The target is a DUF7661 family protein from Enterobacterales, possibly a single domain of it.

Target sequence: MMVFNVFGRTIGVKAAESGWKLYRVDLTENKHSPLRGYVIPPDVELNDLTQWLDDIFHEMATAENSEVKHLK

Starting antibody Fv, numbered sequentially along each chain: VH: QVQLQQSGAELMKPGASVKISCKATGYTYTSSIIEWVKQRPGHGLEWIGEIDLSDGDTHYNEKFKGKATFTADKSSNTAYMQLSSLTSEDSAVYYCARKGVYGQLGAFYWGQGTSVTVSS VL: DIKMTQSPSSMYASLGERVTITCKASQDDFSIFNWFQQKPGKSPKTLIYRKSRLEDGVPSRFSGSGSGQDYSLTISSLEYEDMGIYYCLQISSEESTFGSGTKLEIK

Structure prediction before any mutation:
């Protein structure tokens, strides 16, 4: 599962047969739960995931948390 | 556009089981997740749970665990909901719905409903 | 385990009136919030998805807004075809919760 910092939130992205599934990730507790209703279409390439997450969640951006970063 | 075709109305006896189908047709690149919703006469909408047609993964409302069981036939793009041990409380219209993808992400697209009536 | 609170449960309004229906939902930054209209004997119809996005074919007099726990659906100028029952829905990681509904009638 790939992990991103999305405007200060930790989001996991996992490849699935029908596209990419999103998860809320708690790195401290080593837990994750599905973000239901958030499915990235299969035609979105791996290299485009950062931009997709930016576009969908851009309303969460703040001055302190202004970008989306691939963590691992 | 995705169309959802549900199976026809069912008249059932208490204690029986019923299986409702929901066939998805339409565009590729739509969400593979099917939602199930209950509406009793004169009542509001109640979420039962969901199934992912692509891998069979399920999420249930705790209230419906043991009552509802979801299955899927990926080859026919059809979801099924089985209701067990029917009582008069299970008399309702049951809807399936499908979530939209990119541009329409999070939107619901509803089936026509399946009426289930439980009587002696 | 947070209950959705939708208000009012019913209302009467005049043609051309501005109508506002509200839902108070649980706090969840990643939840999806939708609004539906249901006419007698019909399936629900999506009006608004993801808080404020208007579904295709829905008249522009419908709008949605919200932040935190407070969400609203507004009809800027009521039309006869707007009669029906309105529901909100919050989709969270554990469950989905509908509001109890608002019956809108034209006087």
């Amino acid at each position: 599962m790939m992990v991103f910092n999305v405007f200060g939130r930790t989001i996991g992205v996992k490849a699935a047969e029908s596209g990419w599934k999103l998860y809320r990730v708690d790195l401290t507790e080593n837990k994750h739960s599905p973000l239901r209703g958030y499915v990235i279409p299969p035609d979105v390439e791996l290299n485009d995931l950062t931009q997709w997450l930016d576009d969908i969640f851009h309303e969460m951006a703040t001055a302190e948390n202004s970008e989306v970063k691939h963590l691992k | 556009q995705v169309q959802l075709q549900q199976s026809g109305a069912e008249l059932m006896k208490p204690g029986a089981s019923v299986k409702i189908s929901c066939k998805a047709t339409g565009y590729t690149y739509t969400s593979s997740i099917i939602e199930w919703v209950k509406q009793r006469p004169g009542h509001g909408l109640e979420w039962i749970g969901e199934i992912d047609l692509s891998d069979g993964d399920t999420h249930y409302n705790e209230k419906f665990k043991g009552k509802a069981t979801f299955t899927a036939d990926k080859s026919s793009n059809t979801a099924y909901m089985q209701l067990s041990s029917l009582t008069s409380e299970d008399s309702a219209v049951y809807y399936c719905a499908r979530k939209g993808v990119y541009g329409q992400l999070g939107a619901f697209y509803w089936g026509q409903g399946t009426s289930v009536t439980v009587s002696s | 385990d947070i209950k959705m609170t939708q208000s009012p449960s019913s209302m009467y309004a005049s043609l051309g009136e501005r109508v506002t229906i509200t839902c108070k939902a649980s706090q969840d930054d990643f939840s999806i919030f939708n609004w539906f209209q249901q006419k007698p004997g019909k399936s629900p119809k999506t009006l608004i998805y993801r808080k404020s996005r208007l579904e295709d074919g829905v008249p522009s007099r419908f709008s949605g807004s919200g932040s935190g726990q407070d969400y609203s659906l507004t009809i800027s100028s009521l039309e006869y075809e707007d009669m029906g029952i309105y529901y909100c829905l919050q989709i969270s990681s554990e469950e989905s919760t509908f509001g109890s509904g608002t019956k809108l009638e034209i006087k």

All structures and outcomes here come from computer prediction, and none has been measured in an experiment.

## Step 1: heavy Tyr102→Gly

Heavy Tyr102, in CDR-H3, lies against target Pro41 and Trp52. With glycine, predicted binding is essentially unchanged, and the starting design remains the parent. Glycine only grazes those residues, which suggests that the ring contributes little here.

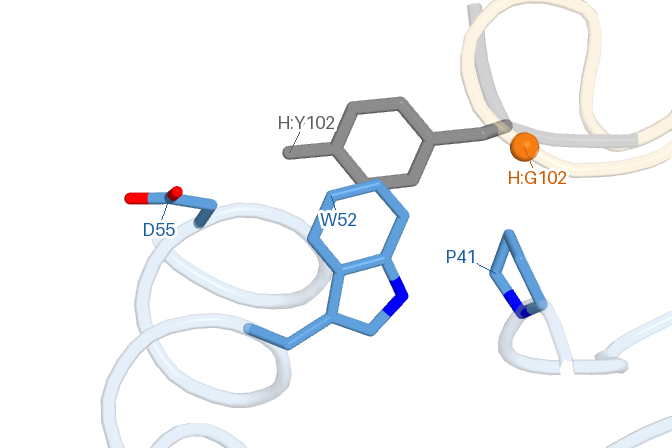
Heavy Tyr102→Gly near target Pro41, Trp52 and Asp55, with the old side chain in gray, the new in orange and target residues in blue. These views use one predicted model apiece and draw its polar contacts as dashes; only those that persist from model to model count as bonds in the text.

## Step 2: light Glu95→Leu

Light Glu95, in CDR-L3, hydrogen-bonds through its backbone to target Arg36. The modelled interface neither improves nor deteriorates, so the parent stays. Leucine keeps the bond, while heavy Glu50 and Lys99 add contacts with Arg36. A main-chain interaction probably asks little of the side chain.

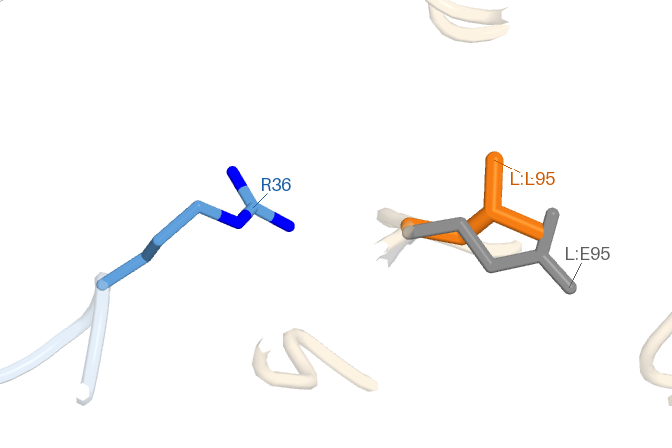
Light Glu95→Leu beside target Arg36.

## Step 3: light Asp28→Asn

Light Asp28, in CDR-L1, forms a salt bridge with target Arg24. The variant is predicted to bind more weakly and is dropped. Asparagine makes no lasting contact, and heavy Tyr102 loses target Trp52. Since the two amino acids are similar in size, the missing charge is the likely cause.

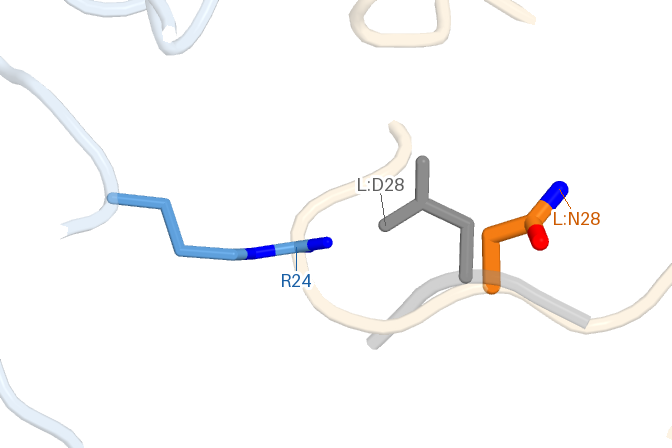
Light Asp28→Asn with target Arg24.

## Step 4: heavy Asp52→Pro

Heavy Asp52, in CDR-H2, pairs its charge with target Lys21. Proline is expected to reduce affinity, and the parent is retained. The new residue has no stable contact, while light Ile32 and Ile91 lose target Gly37 and Arg36, respectively. Beyond removing the salt bridge, proline's constrained backbone may distort the loop and shift the binder.

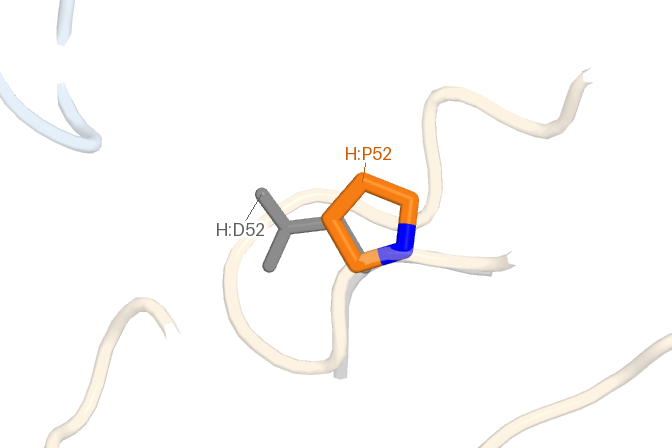
Heavy Asp52→Pro, with the old binder overlaid on the new pose and no target residue near enough to show.

## Step 5: heavy Leu105→Thr

Heavy Leu105, in CDR-H3, rests against target Tyr38 and Ile56. The replacement leaves predicted affinity about level and is not adopted. Threonine keeps Tyr38 but no longer reaches Ile56, so that hydrophobic contact seems dispensable in this parent.

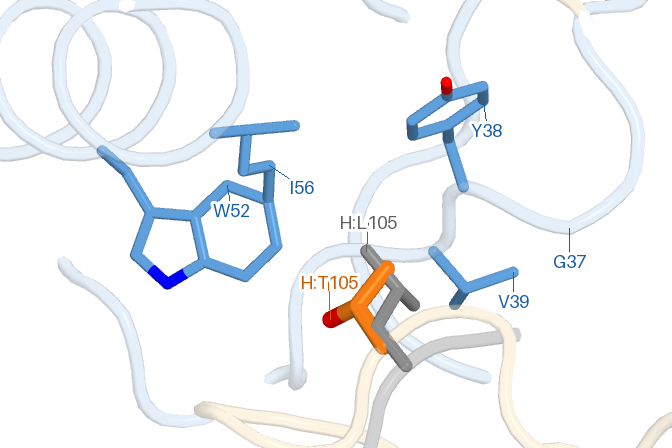
Heavy Leu105→Thr among target Gly37, Tyr38, Val39, Trp52 and Ile56.

## Step 6: light Ile32→Arg

Light Ile32, in CDR-L1, sits against target Gly37 and Tyr38. The modelled interface deteriorates sharply, and the parent stands.

Arginine keeps Tyr38 and hydrogen-bonds to the backbone of target Ile56, and light Arg50 and heavy Ser54 gain polar contacts. However, the Gly37 contact disappears, as does that between light Ile91 and target Arg36. A long, charged side chain probably fits poorly against this target loop, and the added bonds do not compensate.

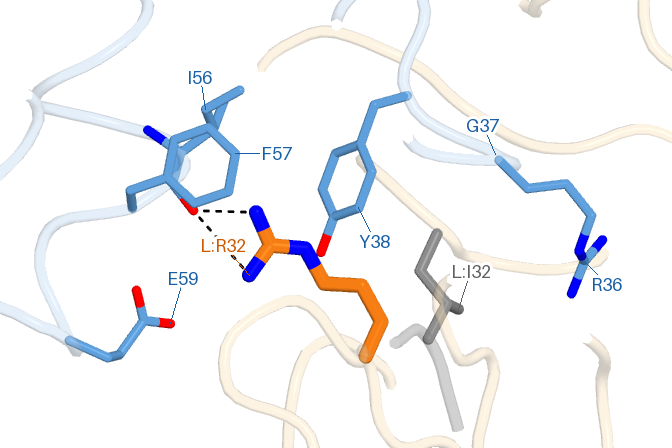
Light Ile32→Arg amid target Arg36, Gly37, Tyr38, Ile56, Phe57 and Glu59.

## Step 7: light Ser92→His

The backbone of light Ser92, in CDR-L3, hydrogen-bonds to target Arg36. Histidine is predicted to bind about as well and is not kept. The bond survives, probably because it depends on the main chain, as at light position 95.

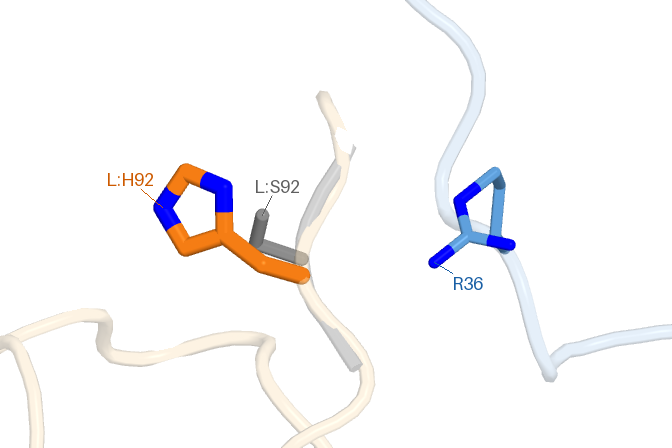
Light Ser92→His next to target Arg36.

## Step 8: light Phe30→Leu

Light Phe30, in CDR-L1, nestles among target Arg9, Ile11, Arg24, Leu35, Phe57 and Met60, and its backbone hydrogen-bonds to Tyr38. Leucine is predicted to strengthen binding, and this design becomes the parent.

Leucine keeps all of these contacts except Ile11. Elsewhere, light Arg53 gains a salt bridge with target Glu59, and heavy Glu50 settles against target Arg36. A smaller, more flexible hydrophobic side chain may fit this pocket more comfortably, letting neighboring loops close in.

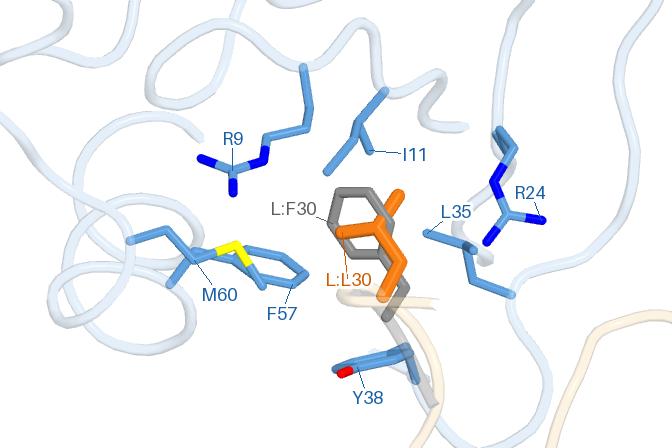
Light Phe30→Leu surrounded by target Arg9, Ile11, Arg24, Leu35, Tyr38, Phe57 and Met60.

## Step 9: light Asp28→Trp

In the new parent, light Asp28 still pairs with target Arg24. Tryptophan is expected to reduce affinity greatly and is discarded. Like asparagine, it finds no steady partner. Both results point to a value for the negative charge, and the bulky ring may carry a further cost.

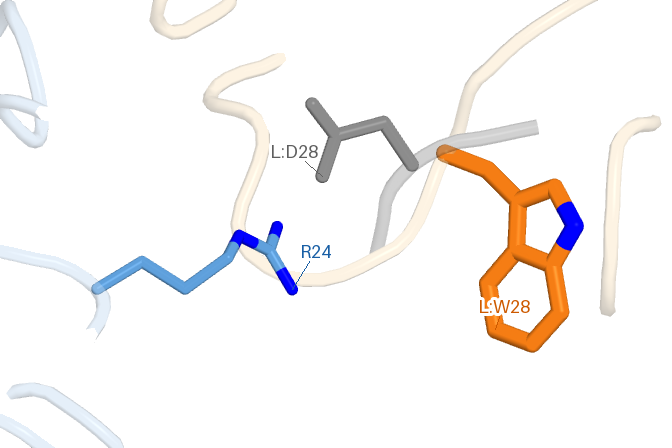
Light Asp28→Trp with target Arg24.

## Step 10: heavy Lys99→Val

Heavy Lys99, in CDR-H3, touches target Gly37 and lies close to the positively charged target Arg36. The modelled interface improves, and the replacement is carried forward.

Valine keeps the Gly37 contact, heavy Glu35 forms a salt bridge with Arg36, and heavy Ser31 meets target Val39. Light Arg50 loses its hydrogen bond to the backbone of target Ile56. Relief of the repulsion between lysine and arginine is the likely reason for the gain.

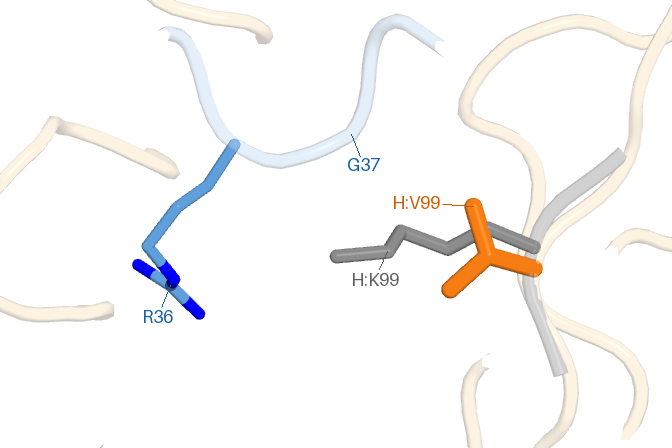
Heavy Lys99→Val beside target Arg36 and Gly37.

## Step 11: heavy Leu105→Thr

Heavy Leu105 now touches target Tyr38, Val39, Trp52 and Ile56. With threonine, the design is predicted to bind more tightly and becomes the parent.

Threonine stays against Trp52 and Ile56 and hydrogen-bonds to the Val39 backbone. Heavy Ile33 meets target Gly37 and Val39, and heavy Ser54 makes a backbone hydrogen bond with target Ser18, although the contacts just gained by heavy Ser31 and Glu35 lapse. The same replacement was neutral in step 5, where the Val39 bond did not form. The intervening replacements may have positioned the loop so that the hydroxyl can reach its partner.

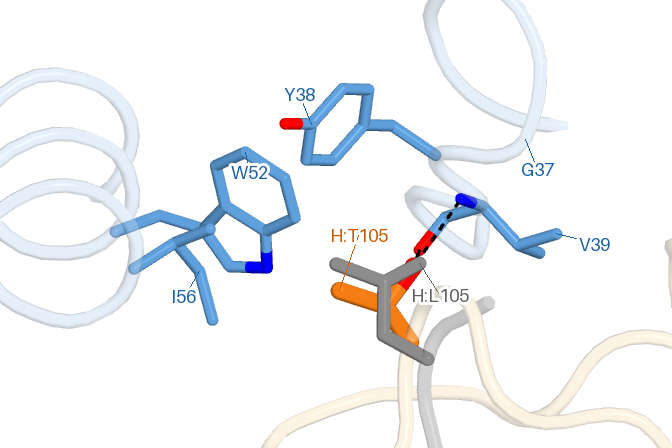
Heavy Leu105→Thr in the later parent, among target Gly37, Tyr38, Val39, Trp52 and Ile56.

## Step 12: heavy Asp52→His

Heavy Asp52 still makes its salt bridge with target Lys21. Histidine has no clear effect on predicted binding, so aspartate stays. The ring leans against Lys21, and light Asp29 gains contact with target Met60. The charge thus seems replaceable here, suggesting that proline's cost came from backbone strain or from losing contact altogether.

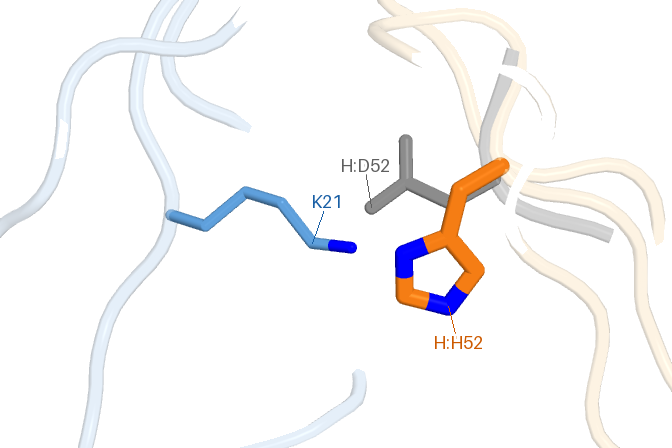
Heavy Asp52→His beside target Lys21.

## Step 13: heavy Gly106→Tyr

Heavy Gly106, in CDR-H3, shares a main-chain hydrogen bond with target Gly37. Tyrosine is predicted to weaken binding substantially, and the parent is kept.

Tyrosine contacts target Tyr38 and Val39 and hydrogen-bonds to the Val39 backbone, while heavy Tyr29 reaches target Pro41 and Pro42. But the Gly37 bond is gone, along with the contacts that heavy Ile33 and Ser54 gained in step 11. The ring probably forces apart closely approaching backbones.

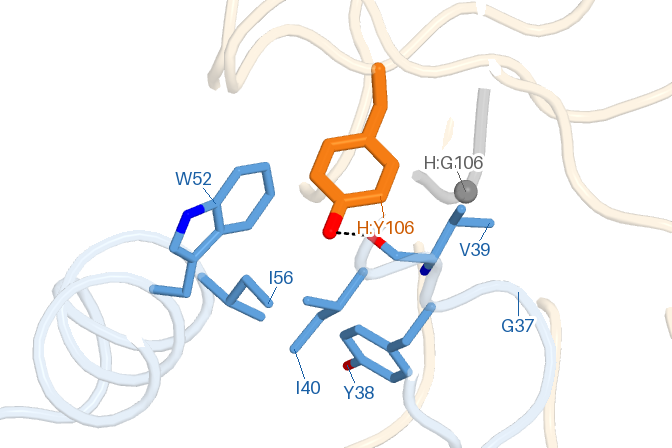
Heavy Gly106→Tyr with target Gly37, Tyr38, Val39, Ile40, Trp52 and Ile56, the old binder overlaid on the new pose.

## Step 14: heavy Gly100→Leu

Heavy Gly100, also in CDR-H3, just brushes target Val39. The leucine variant is predicted to bind much more weakly and is set aside. Leucine makes no persistent contact, and the same heavy Ile33 and Ser54 contacts vanish, despite new polar contacts elsewhere. The loop may need glycine's small size or backbone freedom to hold its shape.

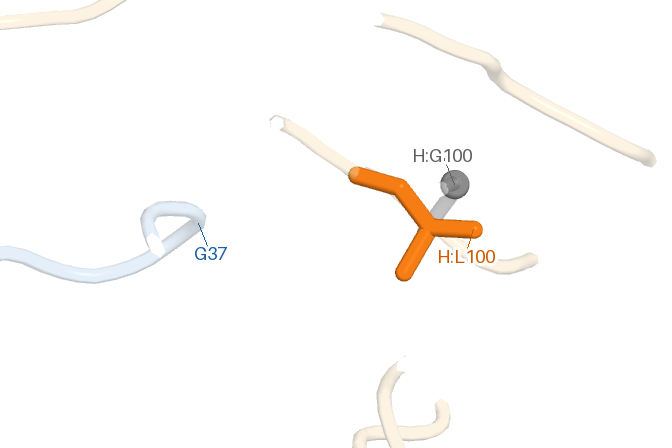
Heavy Gly100→Leu near target Gly37, the old binder overlaid on the new pose.

## Step 15: light Leu30→Val

Light Leu30 fills the pocket of target Arg9, Ile11, Arg24, Leu35, Phe57 and Met60, with a backbone bond to Tyr38. Expected affinity is much the same with valine, and leucine is retained.

Valine only skims Arg24. Light Asp28 and Asp29 lose their salt bridges, and heavy Thr105 loses target Trp52. Meanwhile, light Ser31 hydrogen-bonds to target Arg36 and Tyr38, and light Ser93 meets target Pro34. This rearrangement may compensate, but the contacts do not fully explain why the losses cost so little.

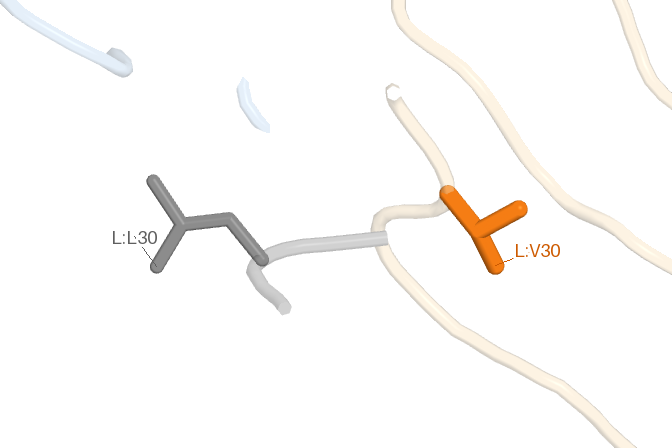
Light Leu30→Val, with the old binder overlaid on the new pose and no target residue within drawing range.

## The final design

The best design is the parent from step 11, carrying light Phe30→Leu and heavy Lys99→Val/Leu105→Thr. It is predicted to bind far more tightly than the starting design, and its interface is modelled with confidence.

Final sequence: VH: QVQLQQSGAELMKPGASVKISCKATGYTYTSSIIEWVKQRPGHGLEWIGEIDLSDGDTHYNEKFKGKATFTADKSSNTAYMQLSSLTSEDSAVYYCARVGVYGQTGAFYWGQGTSVTVSS VL: DIKMTQSPSSMYASLGERVTITCKASQDDLSIFNWFQQKPGKSPKTLIYRKSRLEDGVPSRFSGSGSGQDYSLTISSLEYEDMGIYYCLQISSEESTFGSGTKLEIK

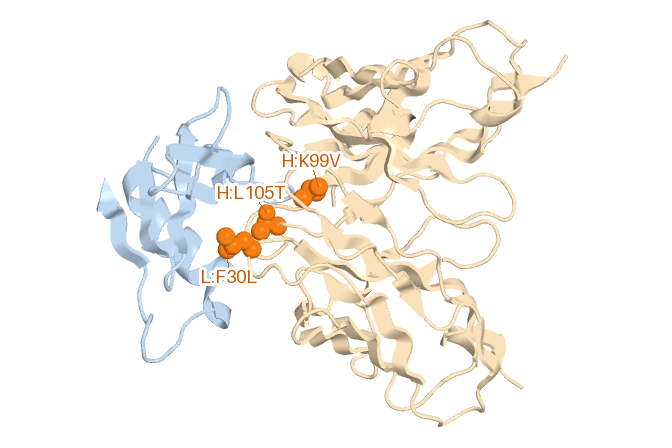
The whole final complex, with the target in pale blue, the binder in pale orange and side chains that differ from the start as orange spheres.

## What the target favors

The predictions favor a close fit along the target loop from Arg36 to Val39. Target Arg36 is held by heavy Glu50 and Trp47 and by CDR-L3, where light positions 92 and 95 bond through their backbones and tolerate other side chains. Nearby, the models prefer a small, neutral residue at heavy 99, glycine at heavy 100 and 106, and isoleucine over arginine at light 32. Threonine helps at heavy 105 when it can reach the backbone of target Val39.

The pocket around target Leu35, Phe57 and Met60 suits a medium-sized aliphatic residue at light 30, with leucine ahead of phenylalanine and valine roughly level in a different arrangement. Acidic residues complement the target's basic side chains: light Asp28 faces Arg24, light Asp29 faces Arg9, and heavy Asp52, Asp55 and Asp57 surround Lys21. Aspartate is preferred at light 28, whereas heavy 52 also accepts histidine.

The predictions argue against positive charge beside target Arg36, bulk at the two CDR-H3 glycines, proline at heavy 52, and neutral replacements at light 28. Added contacts appear to be of little use when they disturb the fit against the target's central loop.